# Mutations in a minibinder against a Flavobacteriales GOLD domain-containing protein

The starting design is a 79-residue minibinder that lays its first strand alongside a strand of the target, a GOLD domain-containing protein from Flavobacteriales.

Target sequence: MKKILLFSLPILLTFSVMSCNDRFEGDEILNTEALKIDSVKIAQDTMDVLTTQTIKTYSNYTAKCEGFYGYDYLHTSEFERKVISYKFKTTASCGDLVTKSSQINFNPQKTGTYLFKFYNGQDSAGQNIYIQKNIVVQ

Starting sequence: DSKYDRDLIVQVKDDGDIVLVNVRVDKKGKITAWLEPSNGQEAEIKDVEVERKGDDTYVTVYFKWKGKDYKLVVKIEDN

Here is the predicted structure of the unmutated complex.
């Protein structure tokens, strides 16, 4: 069974969006938007170069009508990464708030200390805040 | 063109398994895609289509995973 991502629609059919494979046919994605990352789990603070570890992020979604859209993973410098999570919203009736995880594989090609900034919403002045994590790659 | 290399990373789930669909756009606009299945399941890109419209780029990834066919469209906005 093919999974179809609306944003427009099934993965097979449409534009600008995104895959998540648990939507009913007929639900319409209204938009995507940046999603606060509430917490981050990194398996190894120190790792070998050319190996891979999984980084998990945790965010809250309104059940039934929202889901994980994807990440924008920016290489802001050789050793800096900025991570922004995105959610999609549909026309489905919403449920209660739920926490869900999503993941990134990190496979560094160079040794060094990598600084990760994970989007954590905005402060009271409207400035973006970030959860910052270092990973030492040797 | 973009100020940064960027990866758009999309998670697809099926029956408790996941596959990460990665679309990398380097600073010069070169596009690369690859799949990362969670449990060593078979995953194969069948085709990647790129369509550029003004400042936006649309990447369509056709892939097979766990015997099912998928079509993923990613819109990449130039910021």
């Amino acid at each position: 069974m093919k999974k179809i991502l609306l944003f427009s629609l099934p993965i097979l059919l449409t534009f600008s969006v995104m895959s998540c494979n648990d939507r009913f046919e007929g639900d319409e994605i209204l938009n995507t938007e940046a999603l606060k990352i509430d917490s981050v789990k990194i398996a190894q603070d120190t790792m070998d170069v050319l190996t891979t570890q999984t980084i998990k992020t945790y965010s809250n979604y309104t059940a039934k009508c929202e889901g994980f859209y994807g990440y924008d993973y920016l290489h802001t410098s050789e050793f800096e990464r900025k991570v922004i999570s995105y959610k999609f919203k549909t026309t489905a009736s919403c449920g209660d708030l739920v926490t869900k995880s999503s993941q990134i594989n990190f496979n560094p090609q160079k040794t060094g200390t990598y600084l990760f900034k994970f989007y954590n919403g905005q402060d009271s002045a409207g400035q973006n805040i970030y959860i910052q994590k270092n990973i030492v790659v040797q | 063109d973009s100020k940064y290399d960027r990866d758009l990373i999309v998670q697809v789930k099926d029956d408790g398994d996941i596959v990460l669909v990665n679309v990398r756009v380097d600073k010069k606009g070169k596009i690369t895609a690859w799949l990362e299945p969670s449990n060593g399941q078979e995953a194969e890109i069948k085709d990647v289509e790129v369509e550029r419209k003004g400042d936006d780029t649309y990447v369509t990834v056709y892939f097979k995973w766990k015997g099912k066919d998928y079509k993923l469209v990613v819109k990449i906005e130039d910021n």

Binder Asp5, Asp7 and Ile9 form backbone hydrogen bonds with target His75, Tyr73 and Tyr71, respectively. Binder Arg6 makes a salt bridge with target Asp72, while binder Leu20 and Glu36 rest against the target's Gln103–Asn105 stretch.

All structures and binding outcomes here are computed, not measured. Each design adds binder mutations to the template, meaning the best design so far, and is compared with it.

## R24P+L72I

R24P+L72I is predicted to bind much worse. On strand 2, Pro24 gives up arginine's glancing contact with target His75, and on strand 6, Ile72 just reaches target Thr14. The pose shifts, and binder Tyr4 and Leu20 lose packing. Proline lacks a backbone NH and may disrupt its strand.

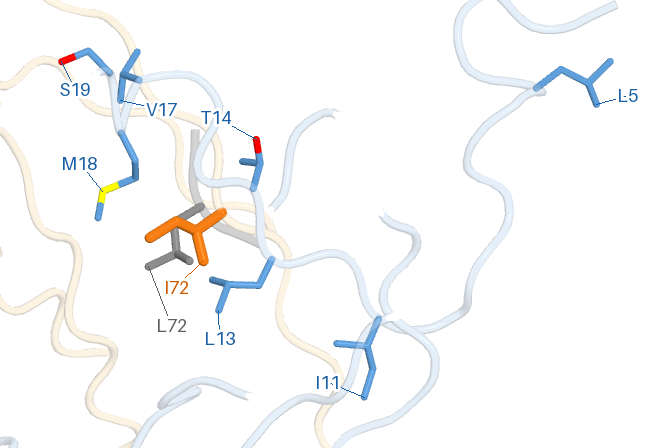
L72I near target Leu13 and Thr14, with the old side chain gray, the new one orange and target residues blue. Here and below, any dashes link polar atoms that lie close in one sampled model; the text follows the consensus of the predictions, so the two can differ.

## E36M+L72A

The calculation strongly disfavors E36M+L72A. Met36, on strand 3, packs against target Asn105 as glutamate did, and position 72 has no steady target contact before or after. Binder Gln11 loses its hold on target Ser102 and Gln103, possibly an indirect effect of altered packing within the binder.

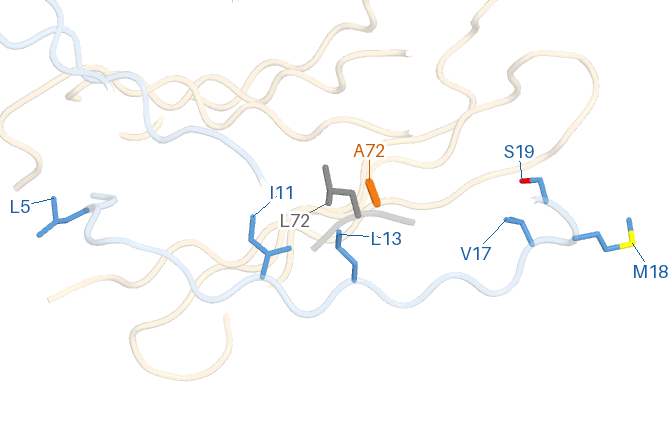
L72A with target Ile11, Leu13 and Val17.

## D7M+L72N

Predicted binding is far weaker with D7M+L72N. Met7 keeps the backbone pairing with target Tyr73 but loses aspartate's hydrogen bond to target His75. Asn72, like leucine, makes no steady target contact, though its polarity may unsettle the fold.

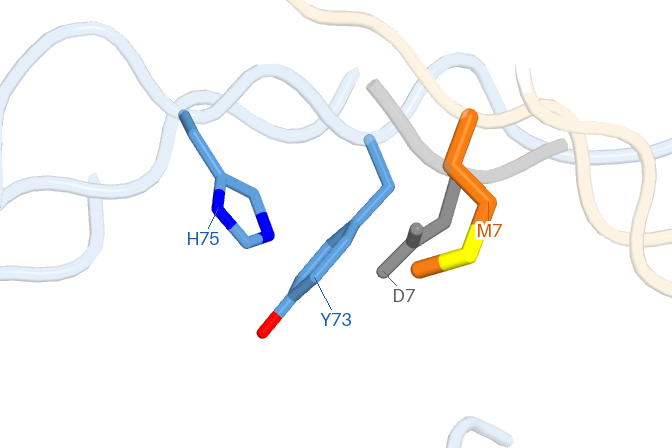
D7M beside target Tyr73 and His75.

## I9A+K68E+K71E

I9A+K68E+K71E is far inferior by the score and yields no reliable pose. Alanine removes most of a side chain that packed against target Tyr71, Tyr73 and Ile104, a plausible cost. The two charge reversals on strand 6 replace lysines that had little or no target contact.

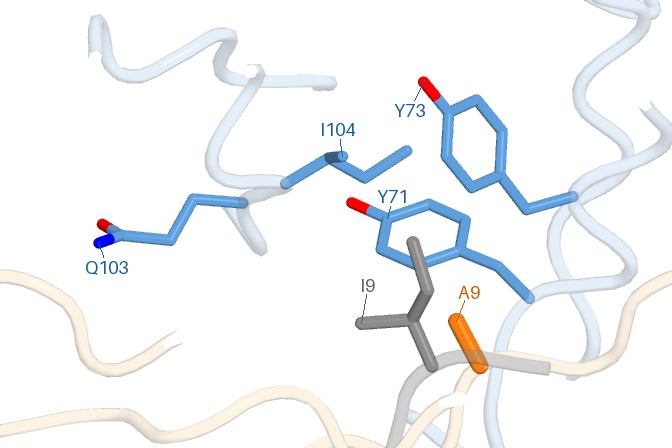
I9A with target Tyr71, Tyr73 and Ile104.

## I9Y+L72Y

I9Y+L72Y is predicted to bind much worse, with no dependable placement. Tyrosine may fit poorly into Ile9's site among the target's rings. Every replacement of binder Leu72 so far accompanies a large loss, suggesting a structural role, although none is made alone.

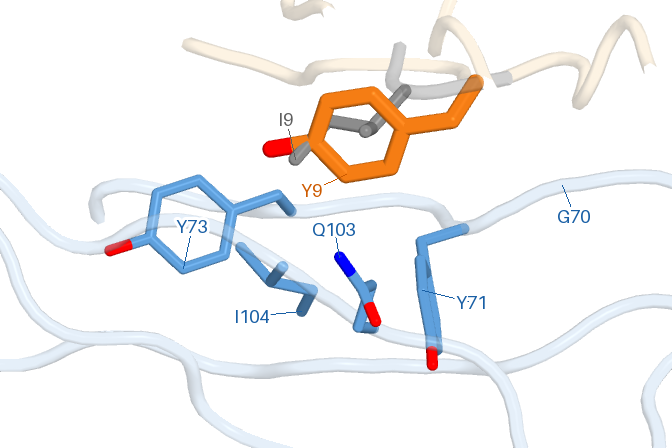
I9Y with target Tyr71, Tyr73 and Ile104.

## L8R+I18Y

L8R+I18Y is favored by the calculation and becomes the template, in a different pose. On strand 1, Leu8 only packed against target Asp72, whereas Arg8 forms a salt bridge with it. On strand 2, Tyr18 packs against target Gln103, which isoleucine scarcely reached. Charge pairing and the larger ring could both contribute.

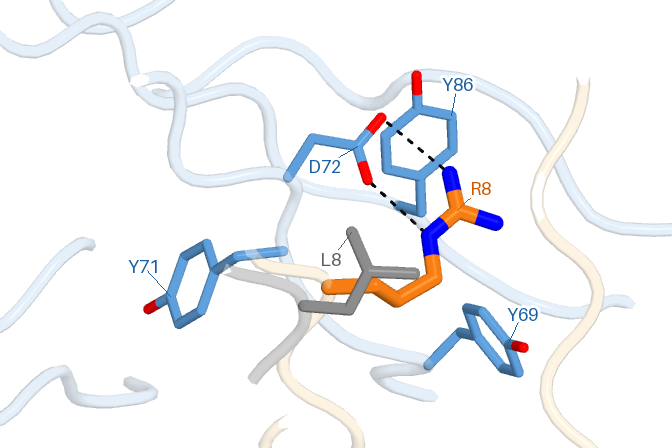
L8R with target Asp72, Tyr69 and Tyr86.

## K13Q+E42K+Y70W

Predicted binding is stronger with K13Q+E42K+Y70W, and all three carry forward. Gln13 newly grazes target Glu25, position 42 stays off the interface in a loop, and Trp70 loses tyrosine's faint contact with target Asn21. These changes explain little. The gain may come from the shifted pose, in which binder Tyr4 lets go while binder Asp1 packs against target Leu74 and pairs with target Lys82.

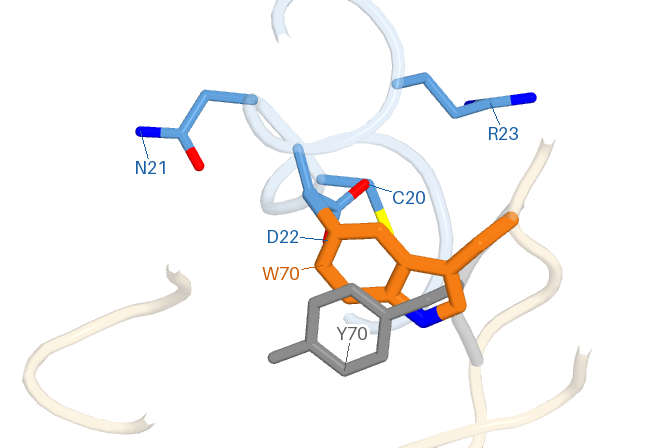
Y70W near target Asn21, Asp22 and Arg23.

## D5N+Q13K+T32D

The calculation strongly disfavors D5N+Q13K+T32D. Asn5 keeps the backbone bond to target His75 and adds packing there, Lys13 loses the light touch on target Glu25, and position 32 on strand 3 remains out of contact. The binder adopts a different pose, but these contacts do not account for the loss.

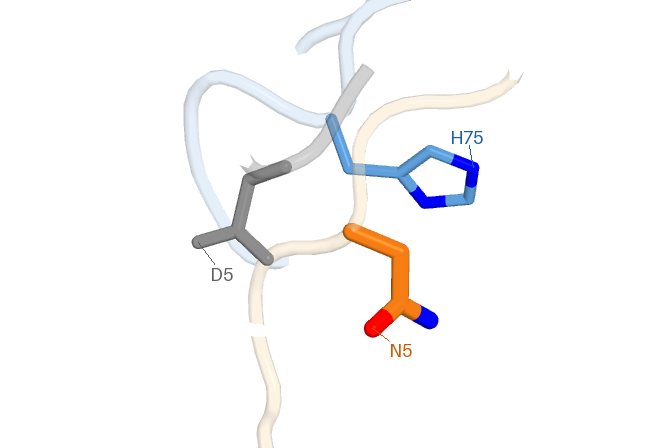
D5N beside target His75.

## I9K+V12A

I9K+V12A is inferior by the score. Lys9 retains the backbone bond to target Tyr71 and packs against target Tyr71, Tyr73 and Ile104, though a charged, flexible chain may suit this hydrophobic site less well. Ala12 loses valine's marginal contact with target Glu25, and binder Gln11 loses a hydrogen bond to target Gln103.

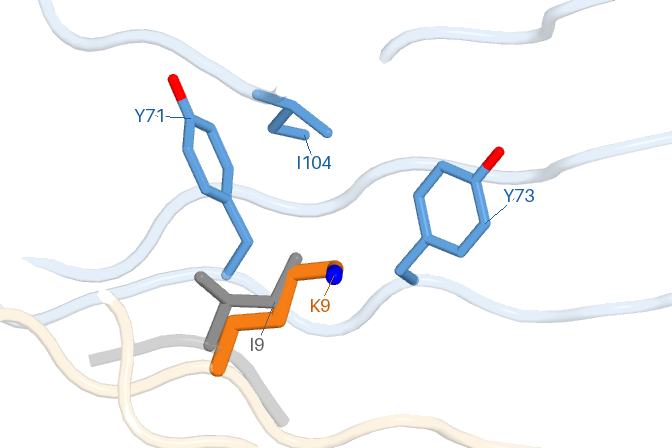
I9K with target Tyr71, Tyr73 and Ile104.

## D5N+Q13K+L20D

D5N+Q13K+L20D is predicted to bind better and becomes the template. Asn5 adds packing against target His75, and the restored Lys13 hydrogen-bonds to the backbone of target Phe68. Asp20 only brushes target Gln103, where leucine brushed both Gln103 and Asn105. In the shifted pose, binder Tyr18 trades packing for a hydrogen bond to target Gln103.

The same D5N+Q13K pair fares badly with T32D, so the third mutation matters. Aspartate at 20 may suit this polar patch, but it is not tested alone.

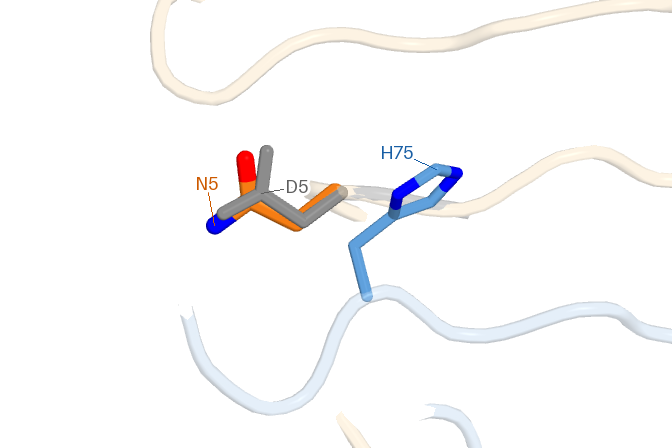
D5N beside target His75, with the old binder laid onto the new pose.

## I9L+T57S+V73M

Predicted binding is much weaker with I9L+T57S+V73M, and no reliable pose emerges. Binder Thr57 and Val73 had no steady target contact, whereas Ile9 packed against target Tyr71 and Ile104. All three mutations remove β-branched residues, which favor strands, so both fold and fit may suffer.

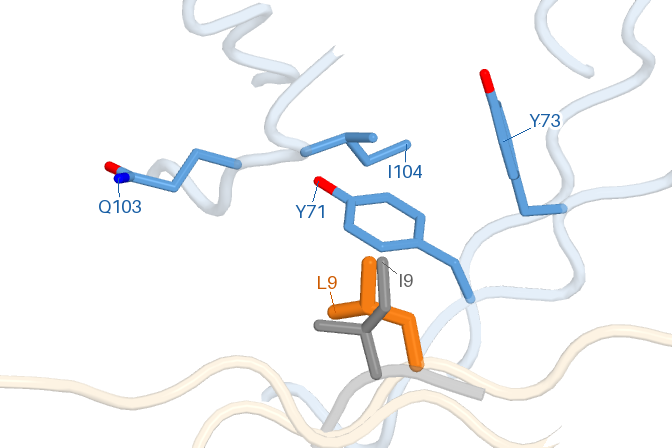
I9L with target Tyr71, Tyr73 and Ile104.

## E36L+I76V

The calculation disfavors E36L+I76V. Leu36 cannot make glutamate's hydrogen bond to target Asn105 and hardly reaches it, while position 76 on strand 6 stays off the interface. Together with the methionine result, this suggests that the target amide prefers a polar partner.

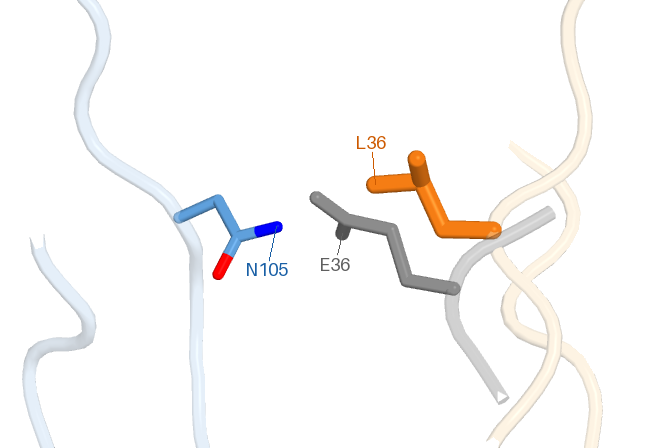
E36L beside target Asn105.

## Q11K+E51A+T57W

Q11K+E51A+T57W is far inferior by the score and has no trustworthy pose. Binder Gln11 packed against target Phe68 and paired with the backbone of target Tyr69, while binder Glu51 and Thr57 had no steady contact. Either the new interface charge or changes to strands 4 and 5 could be responsible.

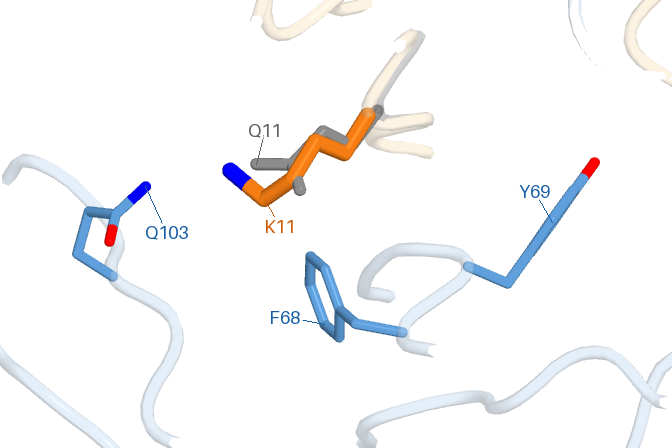
Q11K with target Phe68, Tyr69 and Gln103, the variant laid onto the earlier design's pose.

## T32D+Q41T

Predicted binding is essentially unchanged with T32D+Q41T, and the template is retained. Neither position contacts the target steadily before or after. Asp32 is tolerated here, so its part in the earlier loss may depend on context.

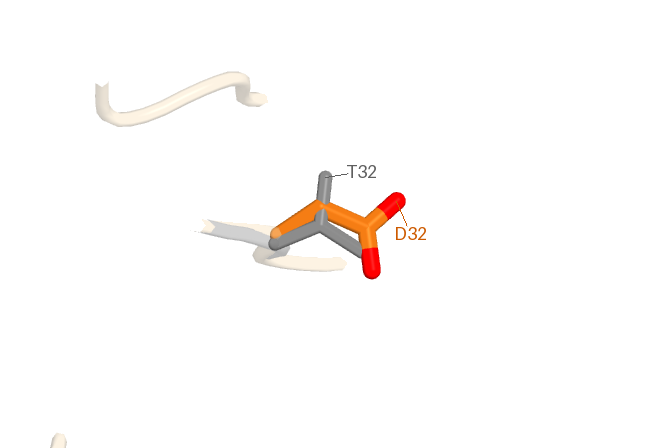
T32D, with no target residue close enough to be drawn.

## Y4F+D55T

Y4F+D55T is predicted to bind far worse. Phe4 packs against target His75 and Ser77, where Tyr4 had no steady contact, and loop position 55 stays clear of the target. The new packing belongs to a different pose, which may be a poorer fit overall.

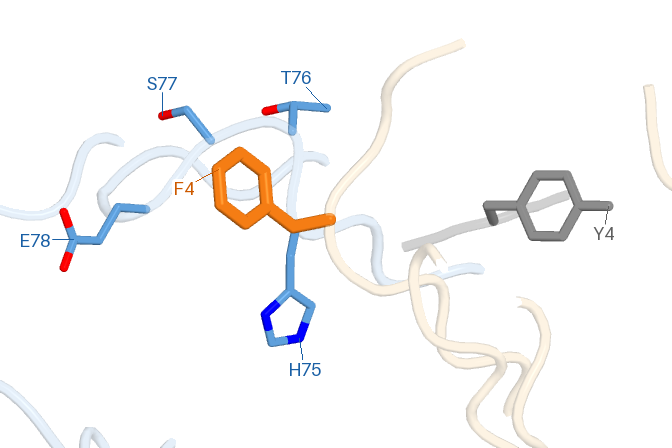
Y4F with target His75 and Ser77, the old binder laid onto the new pose.

## D7N+D56E+N79D

The calculation strongly disfavors D7N+D56E+N79D and finds no reliable pose. Binder Asp7 paired with target Tyr73, Asp56 grazed target Phe7, and Asn79 hydrogen-bonded to target Asp72 and Tyr86. An aspartate at 79 could be repelled by target Asp72, though the three mutations cannot be separated.

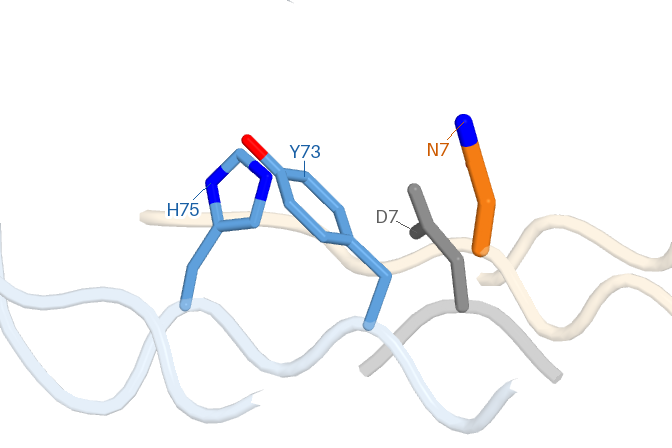
D7N beside target Tyr73 and His75.

## D1L+R52D+D69E

D1L+R52D+D69E is about level by the score, so the template stays. Leu1 keeps the packing against target Leu74 but loses the salt bridge to target Lys82, and position 52 remains out of contact. Glu69 leaves target Phe24 and Glu25 for faint contacts nearby, and binder Asn79 loses both hydrogen bonds. These peripheral interactions appear dispensable.

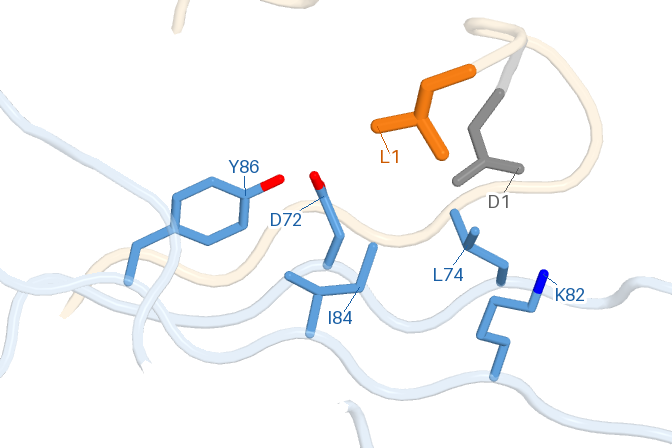
D1L with target Leu74 and Lys82.

## The resulting design and what the target wants

The best design is the one produced by D5N+Q13K+L20D. It is predicted to bind far better than the start, with a confidently modelled interface, and differs from the start by D5N+L8R+I18Y+L20D+E42K+Y70W.

Final sequence: DSKYNRDRIVQVKDDGDYVDVNVRVDKKGKITAWLEPSNGQKAEIKDVEVERKGDDTYVTVYFKWKGKDWKLVVKIEDN

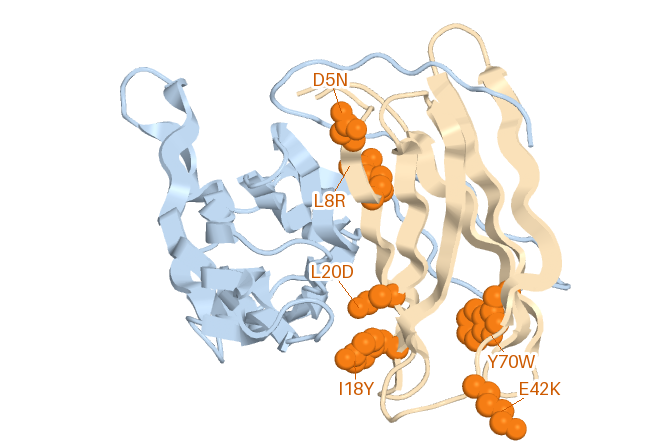
The whole final complex, with the target pale blue, the binder pale orange and side chains that differ from the start as orange spheres.

The predictions favor a binder strand whose positions 5, 7, 9 and 11 pair with the backbone of target His75, Tyr73, Tyr71 and Tyr69. Along it, they favor a small polar residue at 5, aspartate at 7, isoleucine at 9 against target Tyr71 and Ile104, and glutamine at 11 against target Phe68. Arginines at 6 and 8 complement target Asp72.

Beside the strand, the favored residues offer hydrogen bonds: binder Lys13 to the backbone of target Phe68, Tyr18 to target Gln103, and Glu36 to target Asn105. Binder Tyr62 and residues 68–71, including Trp70, also cover the target's Phe24–Gly26 loop in the final model.

The predictions argue against replacing binder Ile9, Asp7 or Leu72, and against a hydrophobic residue at 36, proline in strand 2 or an acid next to target Asp72. Because every design combines mutations, these preferences are inferences, best supported where several substitutions agree.